# Side-chain changes in a nanobody designed against a bacterial sensor kinase

The site posed a mixed chemical problem: nonpolar side chains on strands and helices lay beside backbone groups, acids and bases, whose contact with water a binder would have to replace or preserve. The target came from a *Sagittula* sensory box sensor histidine kinase/response regulator. All structures and binding outcomes were computed, not measured.

Target sequence: MPDKRVLIVDDNADLARLMAEICRVLGHDALVAQDLNSGLEALTAGPRVALTLVDVSLPGGRNGFDFVDQARAIQPDLVYALMSGLGSSAERPAHHEDTTVLQKPIPMDQLKAILGGLKKAP

Starting nanobody: QVQLQESGGGLVQAGGSLRLSCAASGRGYRIKAMGWYRQAPGKERELVATIDDNGDTLYADSVRGRFTIARDNAKNTVYLQMNSLNPEDTAVYYCNALMLSRRRRGYHSYWGQGTQVTVSS

Here is the predicted structure of the unmutated complex.
């Protein structure tokens, strides 16, 4: 199966580019967006995105929970993982009460497992 | 709701053995990987061993040949057999489960509360 594309949404441009390069080394094309609106544009503007890795803290008072809700409204089969830096306290909507957030930096073995799941679909 | 139940830590003499277990539960999730990390005083948390849903394992170099990870798929339980323990293995060991929610399609990472392993000389 061809490798599937990853969308990274993080306002820390250097960290996001590093994560994108790690995805590419592991065999996955990757895009970077730095805010909620540009992330949503990336979902609809180019090749299909299979996975989004999104920071819970986004510019302009936006957050990753809102991003995944809107992104999945556009693409219901989108798989996501939420990320957070140490000590982040983004308010969690009630329907995300049981959503966990992966602490940055994401351990390499977990990133490999997440990306490996993309190669198994369909 | 996901729950992780850890057991098996304790105090042991150098050269001895311990077996850790971690049982994961949670309807509507697919377990993608499980394993253990450890954190010694003054050190960062480090990978010890993991096993993914294909049965592929990964070990830290410092434990290879001494520790064995295995999974009982029927019980969603992972075991870490720790042999030939030495004082440098003293740490808090944390179970981790990486899961994919089938309906919500989100990845989730869950950590156990940690169990102390102390190896005395």
């Amino acid at each position: 199966m061809p490798d599937k594309r990853v969308l990274i949404v993080d306002d820390n441009a250097d960290l996001a580019r590093l994560m994108a390069e790690i995805c590419r080394v592991l065999g996955h094309d990757a895009l970077v967006a730095q805010d909620l609106n540009s992330g949503l544009e990336a979902l609809t503007a180019g090749p299909r995105v299979a996975l989004t890795l999104v920071d819970v803290s986004l510019p302009g008072g936006r957050n990753g929970f809102d991003f995944v809700d809107q992104a999945r409204a556009i693409q219901p089969d989108l798989v996501y993982a939420l990320m957070s830096g140490l000590g982040s306290s983004a308010e969690r909507p009630a329907h995300h009460e049981d959503t966990t957030v992966l602490q940055k930096p994401i351990p390499m073995d977990q990133l490999k497992a997440i990306l490996g799941g993309l190669k198994k679909a369909p | 709701q996901v729950q992780l139940q850890e057991s098996g830590g304790g105090l042991v003499q150098a050269g001895g053995s311990l077996r850790l277990s971690c049982a994961a539960s949670g309807r509507g999730y697919r377990i993608k990987a499980m394993g253990w990390y450890r954190q010694a005083p003054g050190k960062e948390r480090e990978l010890v061993a993991t096993i993914d849903d294909n049965g592929d394992t990964l070990y830290a170099d410092s434990v290879r040949g001494r520790f064995t990870i295995a999974r009982d798929n029927a019980k969603n339980t992972v075991y870490l057999q720790m042999n030939s323990l030495n004082p440098e293995d003293t740490a808090v060991y944390y179970c981790n489960a990486l899961m994919l929610s089938r309906r919500r399609r989100g990845y989730h990472s869950y950590w156990g509360q940690g169990t102390q392993v102390t190896v005395s000389s």

Numbering is sequential along each chain and follows no antibody scheme. Each variant was built from, and compared with, the best design so far, called the template.

## Y107S

In the binder's CDR3, Y107 packed against target V79, A81 and I114 and hydrogen-bonded to the backbones of Y80 and I114. The variant was predicted to bind far less tightly than the template. No reliable pose emerged, probably because serine was too small to cover this nonpolar patch.

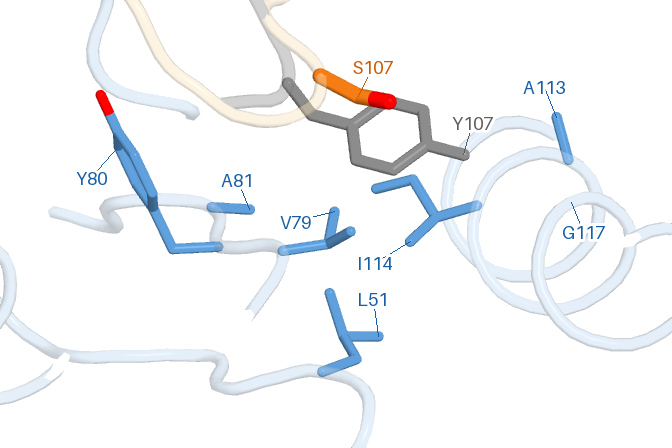
Y107S overlaid on the template's pose near target V79, A81 and I114, with the old side chain gray, the new one orange and target residues blue. In every panel, a dashed line is a polar contact in that particular model; some don't hold up in repeat predictions, and the text doesn't count them.

## R105N and Y107I

Alongside Y107, binder R105 packed against target D77 and V79 and hydrogen-bonded to the backbones of D77 and Y80. Together, the changes greatly improved predicted binding and were carried forward. N105 bonded to the target's P76 backbone, I107 packed against V79, Y80, A81 and I114, and both retained backbone pairing with Y80. Branched isoleucine plausibly suited this strand-like arrangement, but neither change could be credited alone.

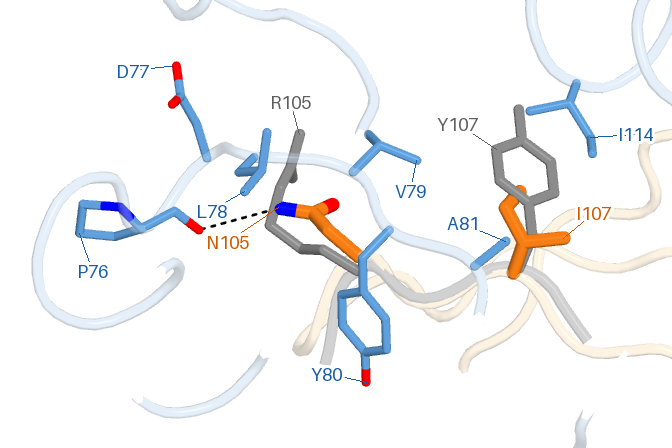
R105N and Y107I with target P76, D77, V79, Y80, A81 and I114.

## S109L

Binder S109, in CDR3, touched target L102 and made a backbone hydrogen bond to T100. The model estimated that leucine boosted binding, and it entered the template. Both contacts persisted, although binder N96 lost its bond to target Q110. Leucine probably buried more nonpolar surface against L102.

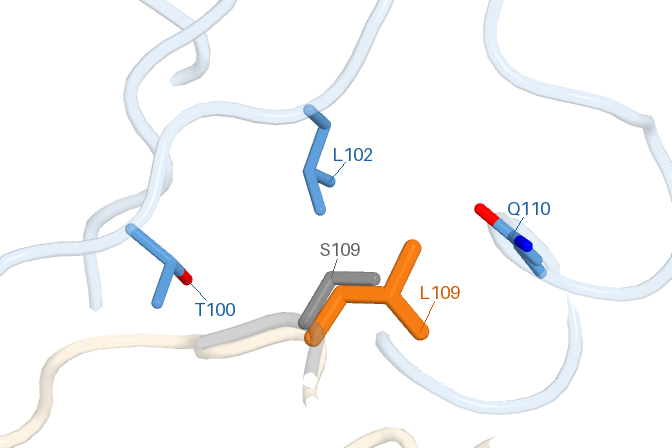
S109L with target T100, L102 and Q110.

## I107L and L109V

Binder I107 covered the target's V79 patch, while L109 lay against L102. With both changes, the binder fell far short of the template in predicted binding. V109 kept its predecessor's contacts, but L107 stopped packing against target Y80, and binder K32 shifted from target A113 and I114 to G117. Shape apparently mattered even among similar aliphatic residues, though the two effects were not separated.

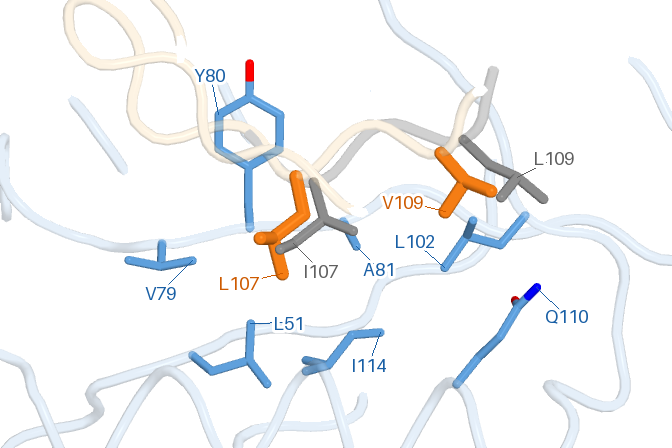
I107L and L109V with target V79, Y80, A81, L102 and I114.

## I107R and Y110I

This variant replaced I107, on the nonpolar patch, and binder Y110, which packed against target T100. The modelled complex was much weaker than the template's and had no dependable pose. Burying arginine's charge was a likely cost, but losing the Y110 ring may also have contributed.

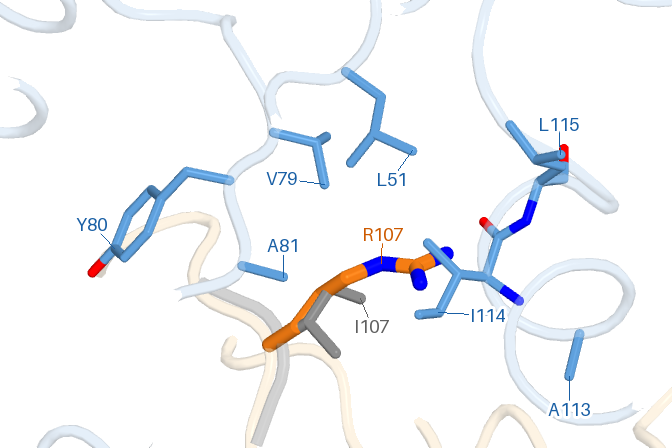
I107R overlaid on the template's pose near target V79, A81 and I114.

## D52L and I107Y

Binder D52, in CDR2, formed a salt bridge with target K112, and I107 packed between the target's strand and helix. The pair severely hurt predicted binding, leaving the pose uncertain. Leucine could not form the salt bridge. Tyrosine had fitted the starting design, so its share of the loss was unclear.

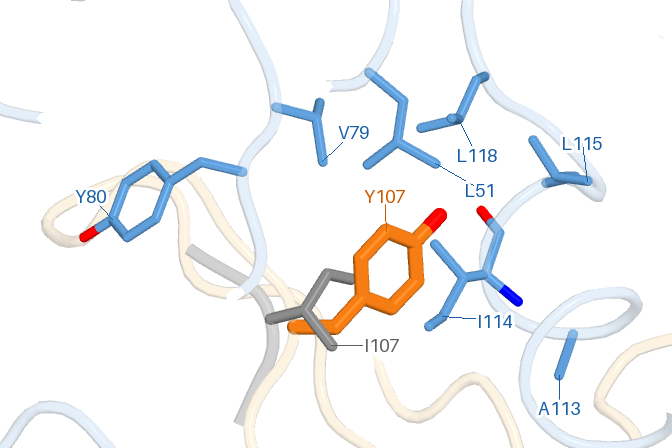
I107Y overlaid on the template's pose near target V79, Y80 and I114.

## N105V

Binder N105 touched target V79 and hydrogen-bonded to the P76 and Y80 backbones. The model estimated that valine sharply diminished binding and could not place the binder reliably. Unlike asparagine or arginine, valine offered no side-chain hydrogen bond to the target loop, a plausible cause.

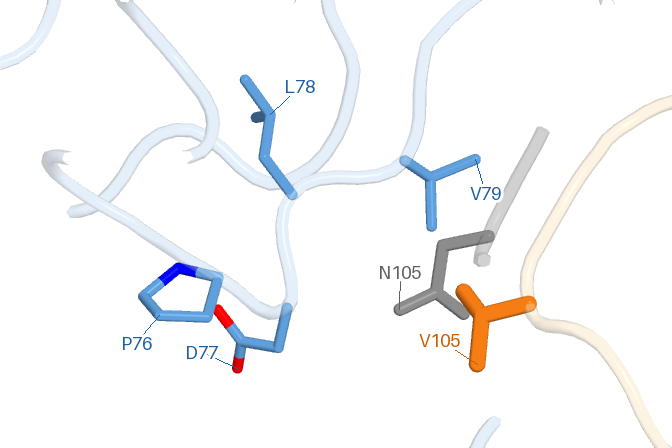
N105V with target P76, D77, L78 and V79.

## L109N

Binder L109 packed against target L102 and bonded through its backbone to T100. With asparagine there, the binder was predicted to underperform the template. Both contacts survived, and binder I107 also reached target L102. The polar amide was presumably a poorer partner for that leucine.

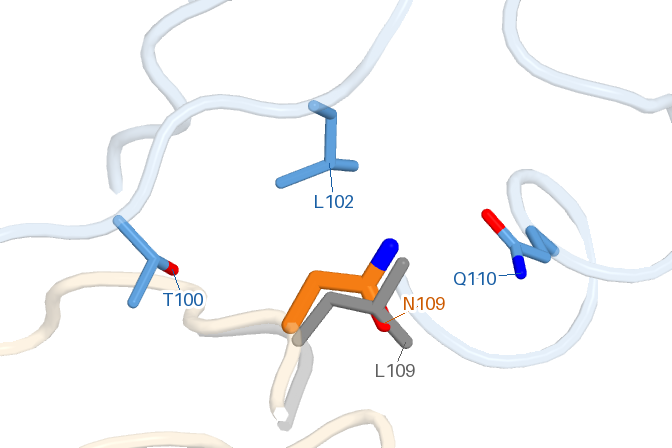
L109N with target T100, L102 and Q110.

## K32F

In CDR1, binder K32 lay against target A113 and I114 and hydrogen-bonded to the G116 backbone. The variant was predicted to bind more tightly and became the template. F32 gave up that bond but covered target A113, I114, G117 and L118, while binder R30 and D53 gained backbone-mediated bonds to target G117 and K120, respectively. The ring probably suited the flat helical surface left by alanine and glycine.

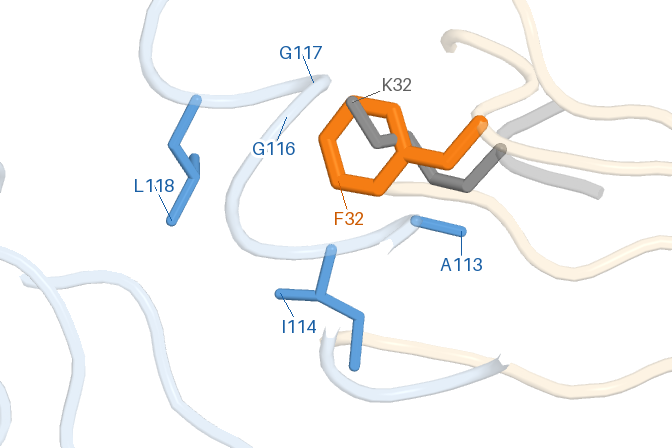
K32F with target A113, I114, G116, G117 and L118.

## R104P and G106R

In CDR3, binder R104 made a backbone hydrogen bond to target R72 despite their like charges, and G106 only grazed target Y80. The changes hurt predicted binding. P104 packed against target R72 and Y80, and R106 reached Y80 and bonded to T99. However, binder L100 and H108 lost their packing against target V79 and T100, respectively, suggesting that one or both changes distorted the loop.

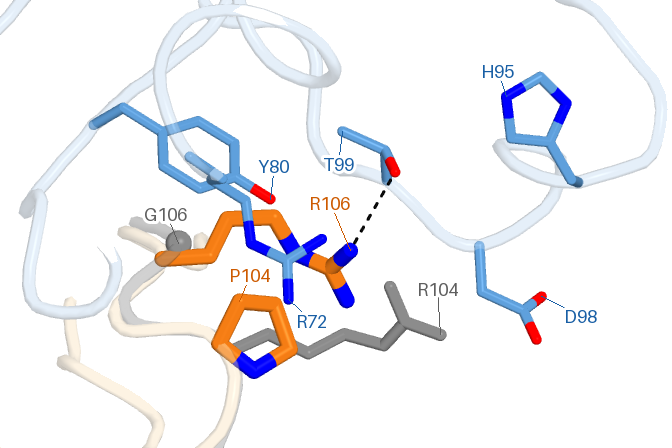
R104P and G106R with target R72, Y80 and T99.

## F32Y

Binder F32 spanned four residues of the target helix. The model estimated that tyrosine diminished binding. Y32 kept target A113, I114 and G117 but lost L118, and binder R30 approached the like-charged target K120. The added hydroxyl may have displaced the ring from the nonpolar surface.

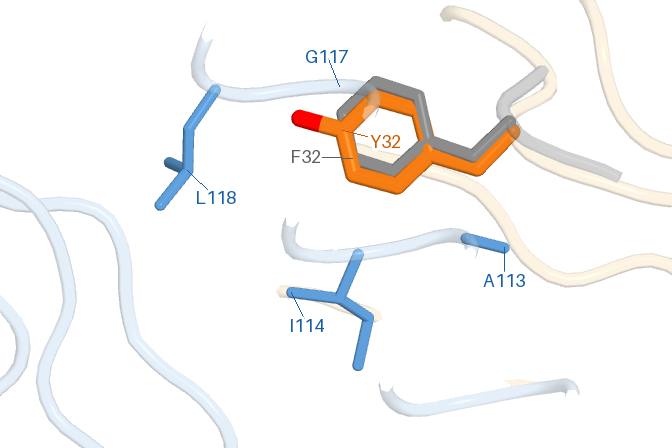
F32Y with target A113, I114, G117 and L118.

## F32W

The same helix-covering phenylalanine was changed to tryptophan. This binder underperformed the template in the prediction. W32 kept target I114, G117 and L118 but lost A113. Despite new contacts elsewhere, the salt bridges from binder D52 and D56 to target K112 disappeared, suggesting that the larger ring shifted the binder.

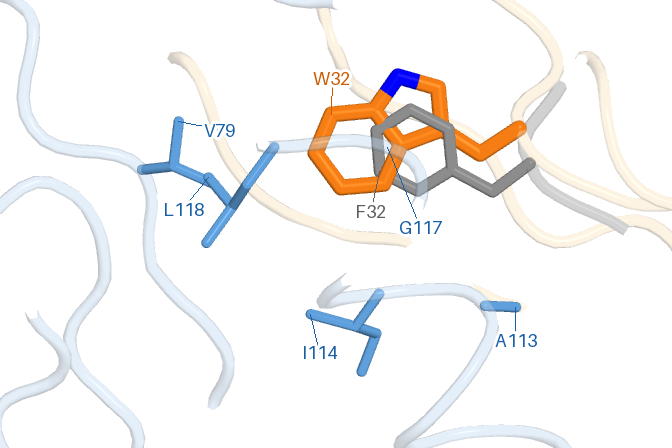
F32W with target A113, I114, G117 and L118.

## L58D

Binder L58, in CDR2, packed against target D109. The aspartate variant was expected to bind less tightly than the template. D58 made no persistent contact, and both salt bridges to target K112 were lost. Repulsion from target D109 probably pushed this region away.

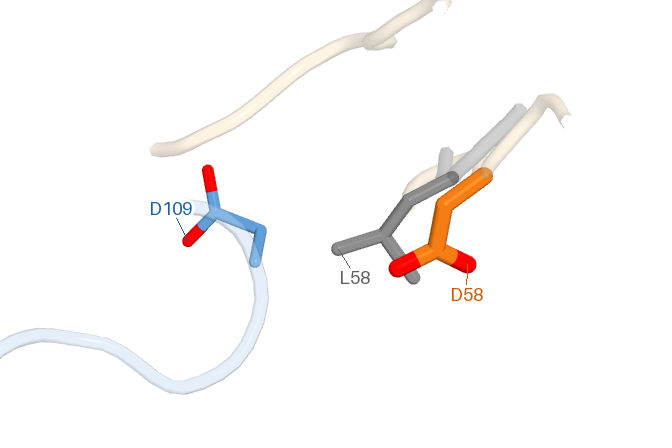
L58D with target D109.

## L109S

Binder L109, now touching only target L102, was returned to serine. The change hurt predicted binding. S109 touched L102 and restored the backbone bond to target T100, but binder F32 and D53 lost packing against target L118 and K120, respectively. This again pointed to the value of nonpolar bulk at this position.

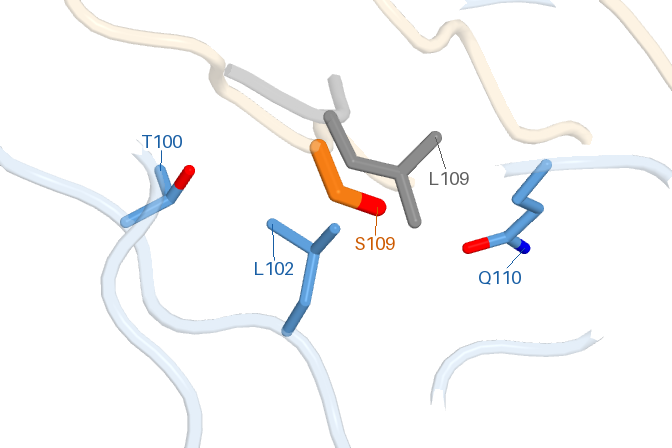
L109S with target T100, L102 and Q110.

## R103E

Binder R103, in CDR3, made only marginal contact with target R72. The model estimated that glutamate left binding about the same, and the template was retained. E103 remained just as peripheral, probably too exposed to solvent for the charge reversal to matter.

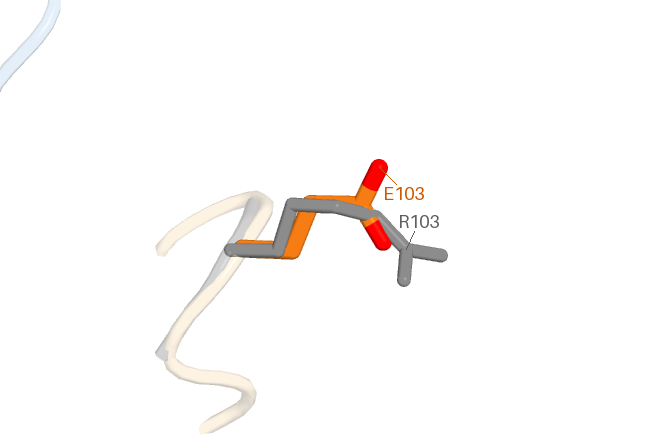
R103E, with no target residue close enough to be drawn.

## A33V

Binder A33, in CDR1, scarcely reached target A113. With valine in place, predicted binding fell far below the template's. V33 packed against A113, but binder F32 lost target L118 and both salt bridges to target K112 broke. The extra bulk probably acted as a wedge.

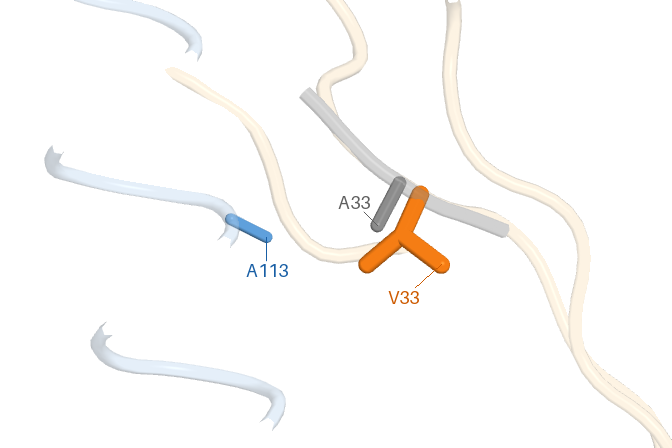
A33V with target A113.

## I107S

Binder I107 packed against target V79, Y80, A81 and I114 and paired with the Y80 backbone. The serine variant was predicted to bind far less tightly. It adopted a different pose, with S107 merely brushing target N12 and L15. As with Y107S, removing the large side chain appeared to release the binder's anchor.

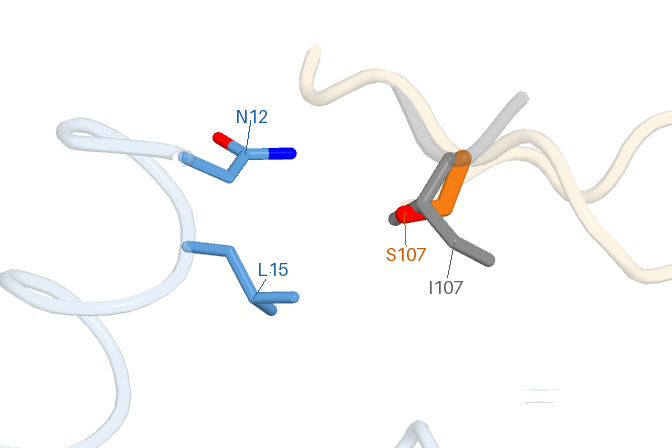
I107S near target N12 and L15, with the template overlaid on the variant's pose.

## The resulting design and the target's preferences

The best design carried K32F, R105N, Y107I and S109L. Its modelled interface was confident, and its predicted binding was far better than the starting nanobody's.

Final sequence: QVQLQESGGGLVQAGGSLRLSCAASGRGYRIFAMGWYRQAPGKERELVATIDDNGDTLYADSVRGRFTIARDNAKNTVYLQMNSLNPEDTAVYYCNALMLSRRRNGIHLYWGQGTQVTVSS

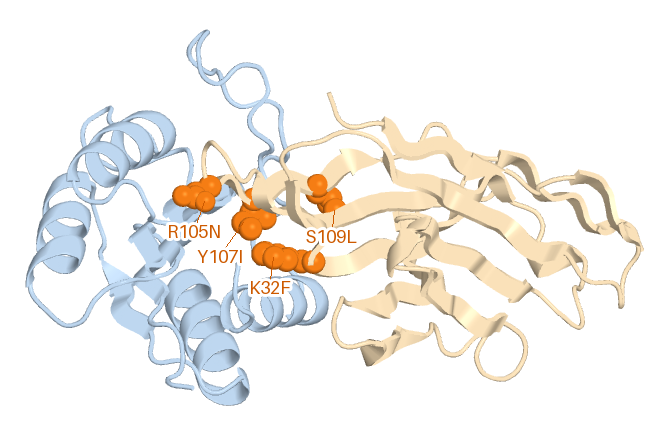
The final complex, with the target pale blue, the binder pale orange and side chains that differ from the start as orange spheres.

The predictions favored a CDR3 paired with the target's Y80 backbone and anchored by a sizeable hydrophobic residue at binder position 107, with isoleucine in the best design. They favored a hydrogen-bonding side chain at binder 105, leucine at 109 against target L102, and phenylalanine at 32 across the target helix from A113 to L118. They also favored keeping binder A33 small, L58 against target D109, and the acids D52 and D56 paired with target K112.

The changes to avoid, by these predictions, were serine at binder 107, valine at 105 or 33, small polar residues at 109, larger rings at 32 and an acid at 58. New contacts offered little when the existing packing or salt bridges were lost along the way.